# A nanobody against a DUF3718 protein from Pseudidiomarina

The target is a DUF3718 domain-containing protein from Pseudidiomarina, and the sequence used here may represent just one domain of it. Its site is largely helical and rich in arginine, with adjoining loops completing the surface.

Target sequence: MLLLAAIGTLLPITPVSAQALSGTDELALVFCTYVRDNDSNRLRSKLRAERLRMRDIYSSVRCNDSSLIQFALRHKSYDIGRYIASSVEPEDIQASGDYEWARQHQLLDNPIGQVLRARLTQ

Starting nanobody (VHH): QVQLQESGGGLVQPGGSLRLSCAASGDLSRISLVGWYRQAPGHQRELVAVKVSRGGTNYTESVKGRFTISRDNARKMVYLQMNSLKPEDTAVYYCNALVKSPDDDDDDQYDYWGQGTQVTVSS

Structure prediction before any mutation:
């Protein structure tokens, strides 16, 4: 009787797509890529080079149909996601539905989720 | 720039209590959140507690009801009160602050960390 060994590593690179509601898709793709890669230093540098702030882009950028916070949660990008979750206005977090999305996906027990919860207990 | 220095760690019996303190200095007006992380040997650093400056607090599930983060702005202190300590709470505990850039046109934030304080819970 052959035992099927489960391969514990799945290595497909998920393609990143990006949508900008009021900007170029090329710039949005760069932001999404830095979020996927947990590269907060490059995100900060890119925002500065473009003379943009996180609050200027948060509501308009989607990464694979997700907000930047949701995208960070899916990729376990906890450093950049915590930075984003602390930087944006609560109204934009609410408008994107980030807390409820994270709750429904059971993605609240991590540094991003802890910041999201803390923003709501005021 | 901000400097953080932890104190209050030590050896304690299971069920005991400790209060960690984090003295903050420098430009504290731009702190957007403070937190406590811990790192046990062979484990990644994990966020234990967070307090948002214009918001509330949150805790990792394993410490809820036992740990309390607080901030005293007048004394420039951040605290972690740890009650009902268990052996699995043994770790180096780090104070953290996320601080907004002073540049009006730049909303970057920067992490600052203390050196860490050892907490050991043993029978």
């Amino acid at each position: 009787m052959l035992l099927l060994a489960a391969i514990g590593t799945l290595l497909p690179i998920t393609p990143v797509s990006a949508q900008a509601l009021s900007g170029t898709d090329e710039l949005a793709l760069v932001f999404c890529t830095y979020v996927r890669d947990n590269d907060s230093n490059r995100l900060r540098s890119k925002l500065r080079a473009e003379r943009l702030r996180m609050r200027d882009i948060y509501s308009s950028v989607r990464c694979n149909d997700s907000s930047l916070i949701q995208f960070a949660l899916r990729h376990k990008s906890y450093d950049i996601g915590r930075y984003i979750a602390s930087s944006v206005e609560p109204e934009d977090i609410q408008a994107s539905g980030d807390y409820e999305w994270a709750r429904q996906h059971q993605l609240l027990d991590n540094p991003i989720g802890q910041v999201l919860r803390a923003r709501l207990t005021q | 720039q901000v400097q953080l220095q932890e104190s209050g760690g030590g050896l304690v019996q299971p069920g005991g209590s400790l209060r960690l303190s984090c003295a903050a200095s420098g430009d504290l007006s731009r702190i957007s959140l403070v937190g406590w992380y811990r790192q046990a040997p062979g484990h990644q650093r994990e966020l234990v507690a967070v307090k948002v400056s214009r918001g509330g607090t949150n805790y990792t599930e394993s410490v809820k009801g036992r740990f309390t983060i607080s901030r005293d702005n007048a004394r420039k202190m951040v605290y972690l009160q740890m009650n009902s300590l268990k052996p699995e709470d043994t770790a180096v505990y780090y104070c953290n602050a996320l601080v907004k850039s002073p540049d009006d046109d730049d909303d970057d934030q920067y992490d600052y960390w203390g050196q860490g304080t050892q907490v050991t819970v043993s029978s």

The binder's CDR3 loop meets the target around Arg44, Arg48, Arg53 and Arg82 to Ser87. CDR2 lies along the target's Gln114 to Gln122, and framework residues add contacts of their own. Numbering runs sequentially along each chain and follows no antibody scheme.

Every structure and binding effect described here is predicted by computation, not measured. Each round applies its substitutions to the incumbent, the best design so far.

## The CDR3 aspartates and the CDR2 face

Round 1 makes D107Y. The binder's Asp107 rests against the target's Arg53 and hydrogen-bonds to the backbone of neighbouring Met54. Predicted binding is essentially unchanged, and the starting design stays. Tyrosine keeps the packing but not the hydrogen bond, so neither that bond nor the charge seems essential.

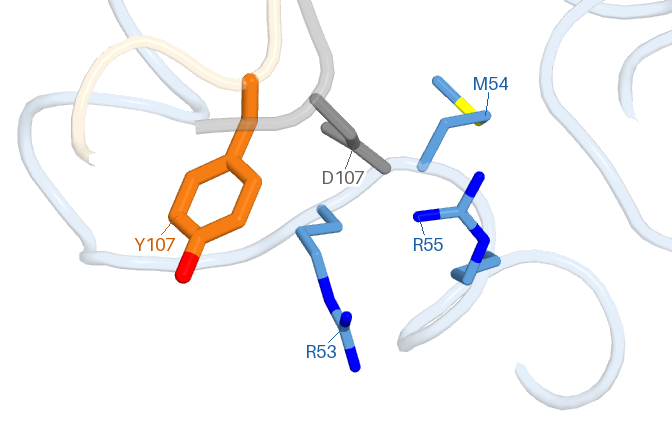
D107Y beside the target's Arg53, Met54 and Arg55, with the old side chain gray, the new one orange and target residues blue. Throughout, dashed lines are the polar contacts of just the one model drawn; some don't hold up in repeat predictions, and the text doesn't count them.

Round 2 combines D107N, at the same CDR3 position, with V52N in CDR2, where valine lies against the target's Ala118 and Arg119. The variant is predicted to bind much more weakly and is dropped. It has no reliable placement on the target. Burying a polar amide where valine sat may be costly, but the substitutions cannot be judged separately.

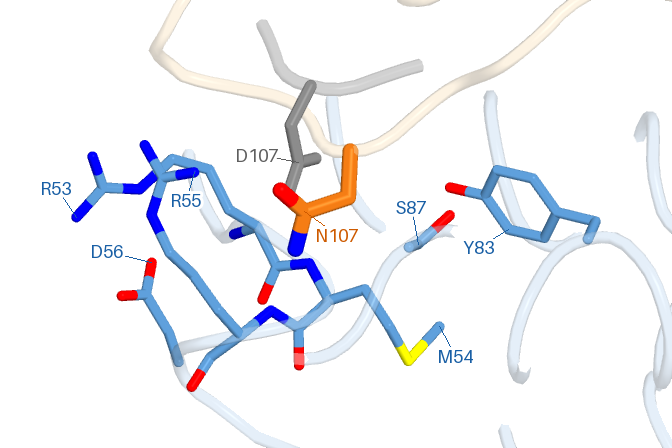
D107N with the target's Arg53 to Asp56, Tyr83 and Ser87.

In round 3, D111S replaces the CDR3 aspartate that forms a salt bridge with the target's Arg82. Predicted binding is far weaker, so the incumbent stands. The nanobody no longer settles into a dependable position. Since nothing else changes, Asp111 clearly matters, probably because its charge pair anchors the loop.

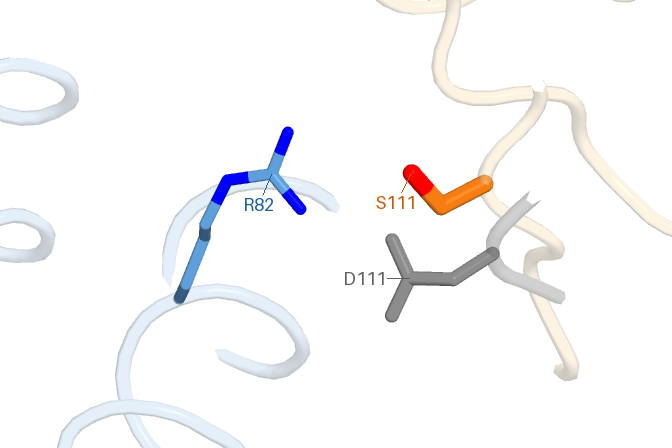
D111S beside the target's Arg82.

Round 4 tests L98F, at a CDR3 leucine that only grazes the target's Arg82 and Ser86. Predicted binding holds level, and leucine is retained. The ring packs against both residues and the target's Tyr83, while nearby binder contacts rearrange: Leu33 and Asp108 gain some, and Gln109 changes partners. The gains and losses may simply cancel.

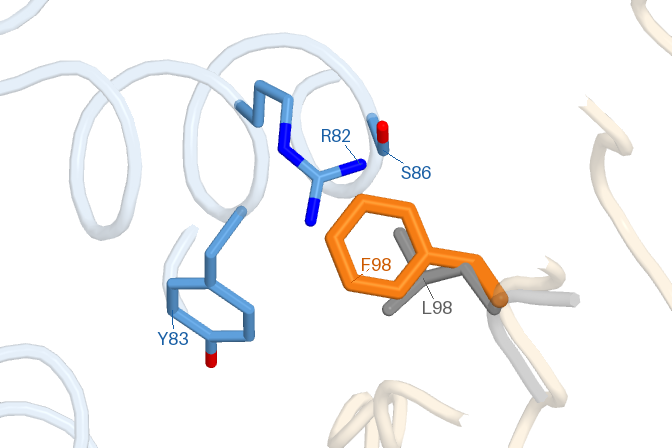
L98F among the target's Arg82, Tyr83 and Ser86.

Round 5 pairs G56F with D107N. The binder's Gly56 makes a backbone-to-backbone hydrogen bond with the target's Ala118, while its Asp107 touches the target's Arg53 and Met54. The pair is predicted to bind much more weakly and is set aside. No trustworthy complex emerges. A bulky ring might obstruct the close approach of the backbones, although the asparagine could share the blame.

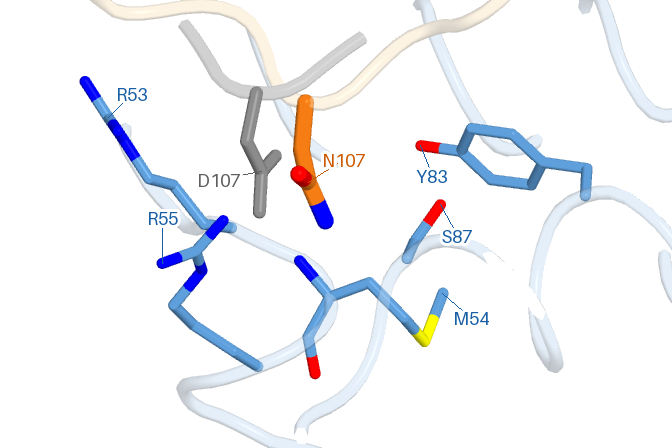
D107N near the target's Arg53, Met54, Arg55, Tyr83 and Ser87.

Round 6 introduces N58K and D111P. Asn58 of CDR2 lies on the target's Gln114 and Arg117, and Asp111 of CDR3 pairs with the target's Arg82. Predicted binding is much weaker, and neither substitution is kept. The complex is too uncertain to read. Losing Asp111 could suffice, as round 3 shows, and lysine beside an arginine may add repulsion.

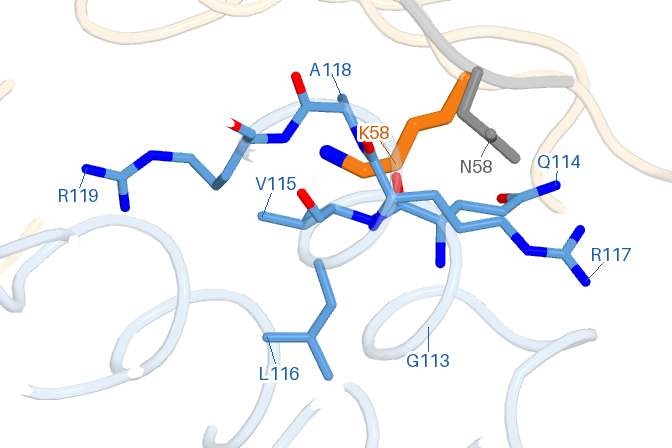
N58K against the target segment from Gly113 to Arg119.

Round 7 alters the same contacts with N58D and D111Y. This variant is predicted to bind far more weakly, leaving the incumbent in place, and its orientation is unresolved. Aspartate could in principle attract the target's Arg117, but any such benefit apparently fails to cover the lost salt bridge.

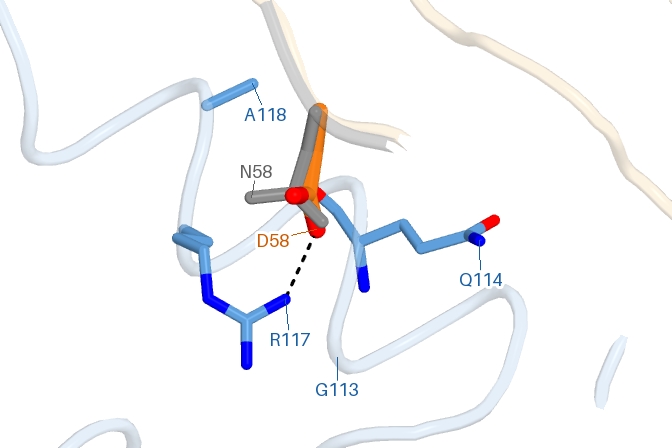
N58D with the target's Gly113, Gln114, Arg117 and Ala118.

## Around the target's Ser86

Round 8 makes L33V in CDR1 and L98E in CDR3. Both leucines brush the target's Arg82 and Ser86, and the first also skims its Val115. Much weaker binding is predicted, and the pair is discarded. With no credible complex, contacts cannot explain the loss; the leucines may help to shape the binder's own loops.

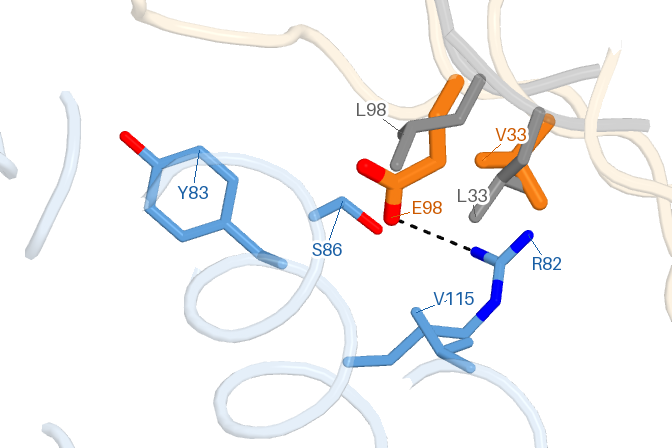
L33V and L98E near the target's Arg82, Tyr83, Ser86 and Val115.

Round 9 tries S32N, at a CDR1 serine that scarcely reaches the target's Ser86. The variant is predicted to bind more tightly and becomes the incumbent. Asparagine hydrogen-bonds to the Ser86 backbone, probably thanks to its longer reach. This appears to outweigh the loss of a backbone hydrogen bond from the binder's Gln109 to the target's Arg44.

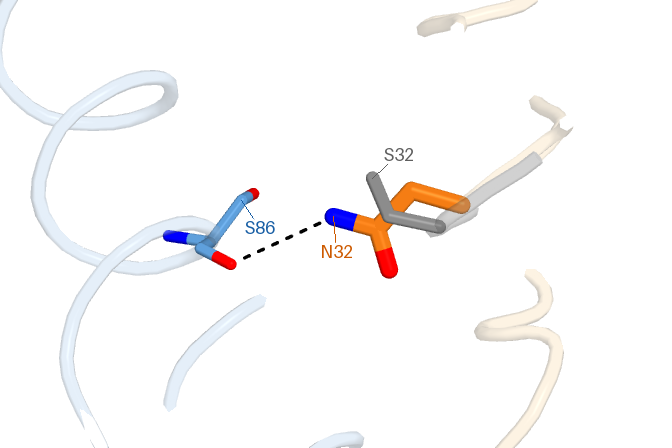
S32N beside the target's Ser86.

## The margins of the interface

Round 10 joins Y59S and Y110W. Tyr59 of CDR2 lightly touches the target's Gln114, and Tyr110 of CDR3 has no lasting contact with the target. Predicted binding is much stronger, and both substitutions go forward. Serine still only grazes Gln114, tryptophan just reaches the target's Arg44, and the binder's Gly56 gains a backbone-to-backbone bond with the target's Thr121. These modest changes hardly explain so large an effect, though CDR2 may be seated better.

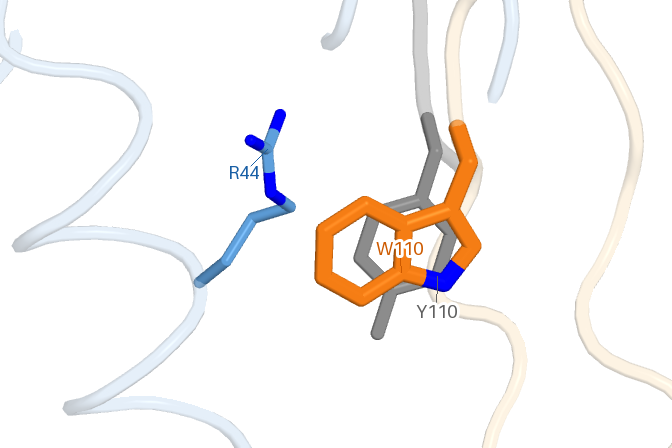
Y110W beside the target's Arg44.

In round 11, N32Y replaces the binder asparagine bonded to the backbone of the target's Ser86. Predicted binding is about the same, so Asn32 stays. Tyrosine packs against the target's Ser86 and Arg119 and hydrogen-bonds to the latter, while the binder's Lys100 now bonds to the Ser86 backbone and its Asp105 pairs with the target's Arg53. One arrangement seems to replace another of similar worth.

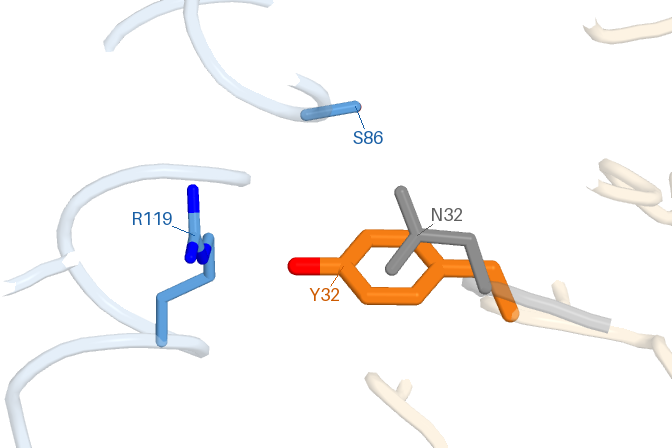
N32Y with the target's Ser86 and Arg119.

## The target's Gln114 helix and arginine cluster

Round 12 brings N58S and D105W. The binder's Asn58 rests on the target's Gln114 and Arg117, and Asp105 of CDR3 makes glancing contact with the target's Arg53. Stronger binding is predicted, making this the incumbent. Serine keeps the packing, extends it to the target's Ala118 and hydrogen-bonds to Gln114, as does the backbone of the binder's Ser59. Tryptophan lies against the target's Arg51 and Arg53, with its backbone bonded to the latter. Some hydrogen bonds lapse, including that to the target's Thr121. A closer CDR2 fit or aromatic packing on arginine could account for the gain.

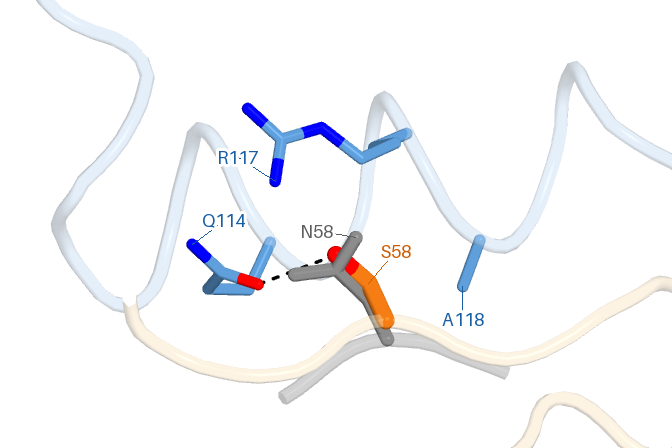
N58S among the target's Gln114, Arg117 and Ala118.

Round 13 tests D108Y, at a CDR3 aspartate that now forms salt bridges with the target's Arg44 and Arg48. The variant is predicted to bind more weakly and is not kept. Tyrosine merely packs against Arg44, and the binder's Asp107 loses a salt bridge to the target's Arg55. These arginines appear to favor a negative charge over a ring here.

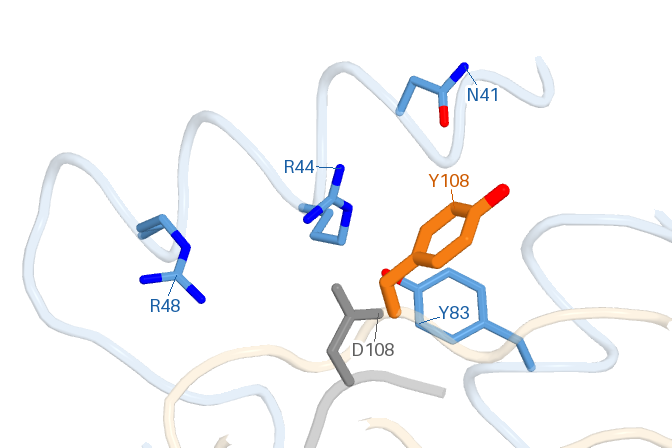
D108Y with the target's Asn41, Arg44, Arg48 and Tyr83.

Round 14 applies G56P and S58Y to the CDR2 residues that hydrogen-bond to the target's Ala118 and Gln114, respectively. Predicted binding is far weaker, and the incumbent holds. The nanobody shifts, putting proline on Gln114 and tyrosine on the target's Asp109 to Pro111, and its Asn32 loses the bond to the target's Ser86. Proline has no backbone NH and tyrosine is bulky, so either could dislodge the loop.

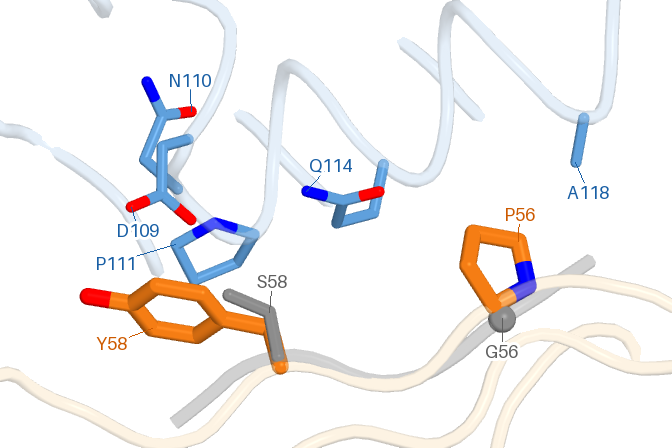
G56P and S58Y with the target's Asp109 to Pro111, Gln114 and Ala118.

Round 15 combines V52A with the reversion W110Y. The binder's Val52 sits against the target's Ala118 and Arg119, while its Trp110 now has no persistent target contact. The design is predicted to bind more tightly and takes over as incumbent. Alanine keeps valine's partners, tyrosine skims the target's Arg44 and Arg48, and the binder's Glu61 loses its salt bridge with the target's Arg117. The contacts offer no clear explanation, though alanine may fit the helix more easily.

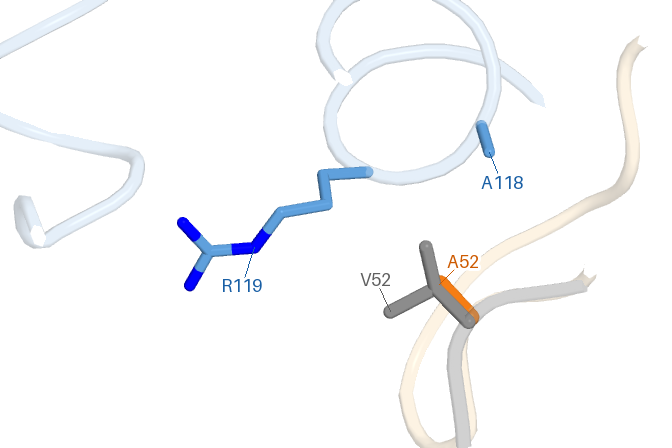
V52A against the target's Ala118 and Arg119.

Round 16 makes G56S and S58E. In CDR2, the glycine bonds to the target's Ala118 backbone, and the serine engages the target's Gln114 and Arg117. Much weaker binding is predicted, and the pair is rejected. Yet the new serine keeps the backbone bond and adds hydrogen bonds to the target's Thr121, and glutamate forms a salt bridge with Arg117. The hydrogen bonds from binder positions 58 and 59 to Gln114 vanish, suggesting that these, or glycine's conformational freedom, matter more.

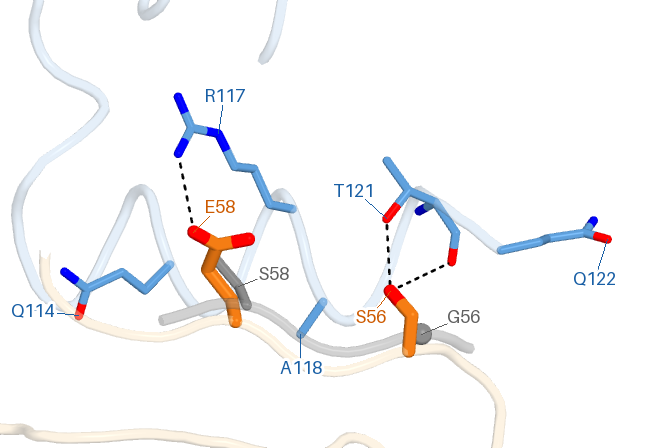
G56S and S58E with the target's Gln114, Arg117, Ala118, Thr121 and Gln122.

Round 17 couples G56P with S59N, at CDR2 residues whose backbones bond to the target's Ala118 and Gln114, respectively. The variant is predicted to bind far more weakly and goes no further. Asparagine preserves its backbone bond, whereas proline loses its own and leans on the target's Arg117 and Leu120. The binder's Ala52 and Ser58 also lose contacts. Proline is the likelier cause, although it is not tested alone.

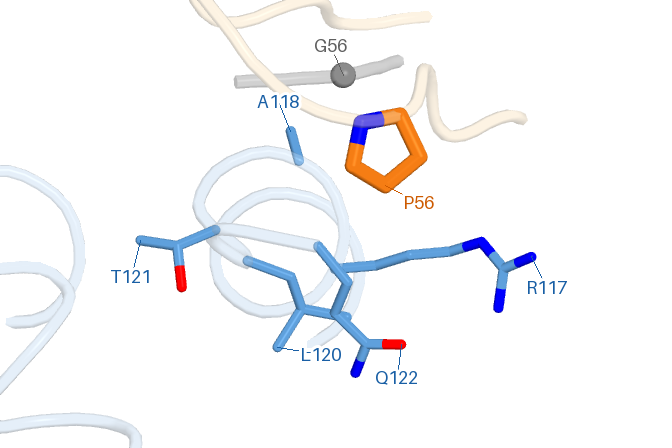
G56P near the target's Arg117, Ala118 and Leu120 to Gln122.

Round 18 makes W105D and D107Y in CDR3. The tryptophan covers the target's Arg51 to Arg53, and the aspartate touches its Arg53, bonds to its Met54 and Arg55 backbones and forms a salt bridge with Arg55. Predicted binding scarcely moves, and the incumbent remains. The new aspartate has no stable partner and tyrosine only packs against Arg53, so this stretch apparently contributes less than its contacts imply. That points, without proof, to N58S as the source of the gain in round 12.

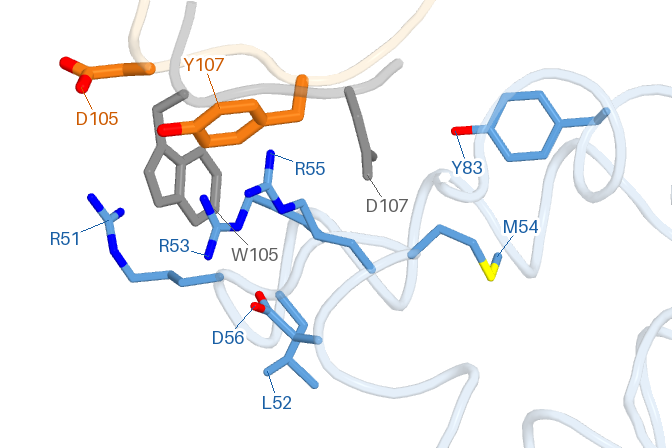
W105D and D107Y with the target's Arg51 to Asp56 and Tyr83.

## The whole interface

The best design overall comes from round 15. It carries S32N, V52A, N58S, Y59S and D105W, has a confidently modelled interface, and is predicted to bind much more tightly than the starting nanobody.

Final sequence: QVQLQESGGGLVQPGGSLRLSCAASGDLSRINLVGWYRQAPGHQRELVAVKASRGGTSSTESVKGRFTISRDNARKMVYLQMNSLKPEDTAVYYCNALVKSPDDWDDDQYDYWGQGTQVTVSS

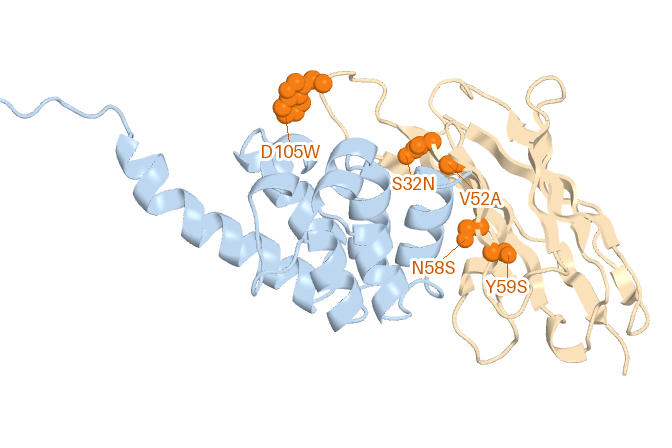
The final complex, with the target pale blue, the binder pale orange and side chains that differ from the start as orange spheres.

The predictions favor a binder that meets particular target arginines with negative charge: Asp111 against Arg82 above all, then Asp108 against Arg44 and Arg48. At binder position 32 they favor a hydrogen-bonding side chain longer than serine, with asparagine and tyrosine faring alike. Positions 105 and 107 appear more permissive, and position 98 accepts leucine or phenylalanine.

Along the target's Gln114 helix, the favored CDR2 is built from small residues, Ala52, Gly56, Ser58 and Ser59, with hydrogen bonds to the target's Gln114 and the backbone of Ala118. That preference rests on paired substitutions, so individual contributions remain uncertain. The predictions argue against removing the binder's Asp111 or Asp108 and, less directly, against replacing Gly56, enlarging residue 58, or combining valine at 33 with glutamate at 98. Extra contacts alone are no assurance of stronger predicted binding.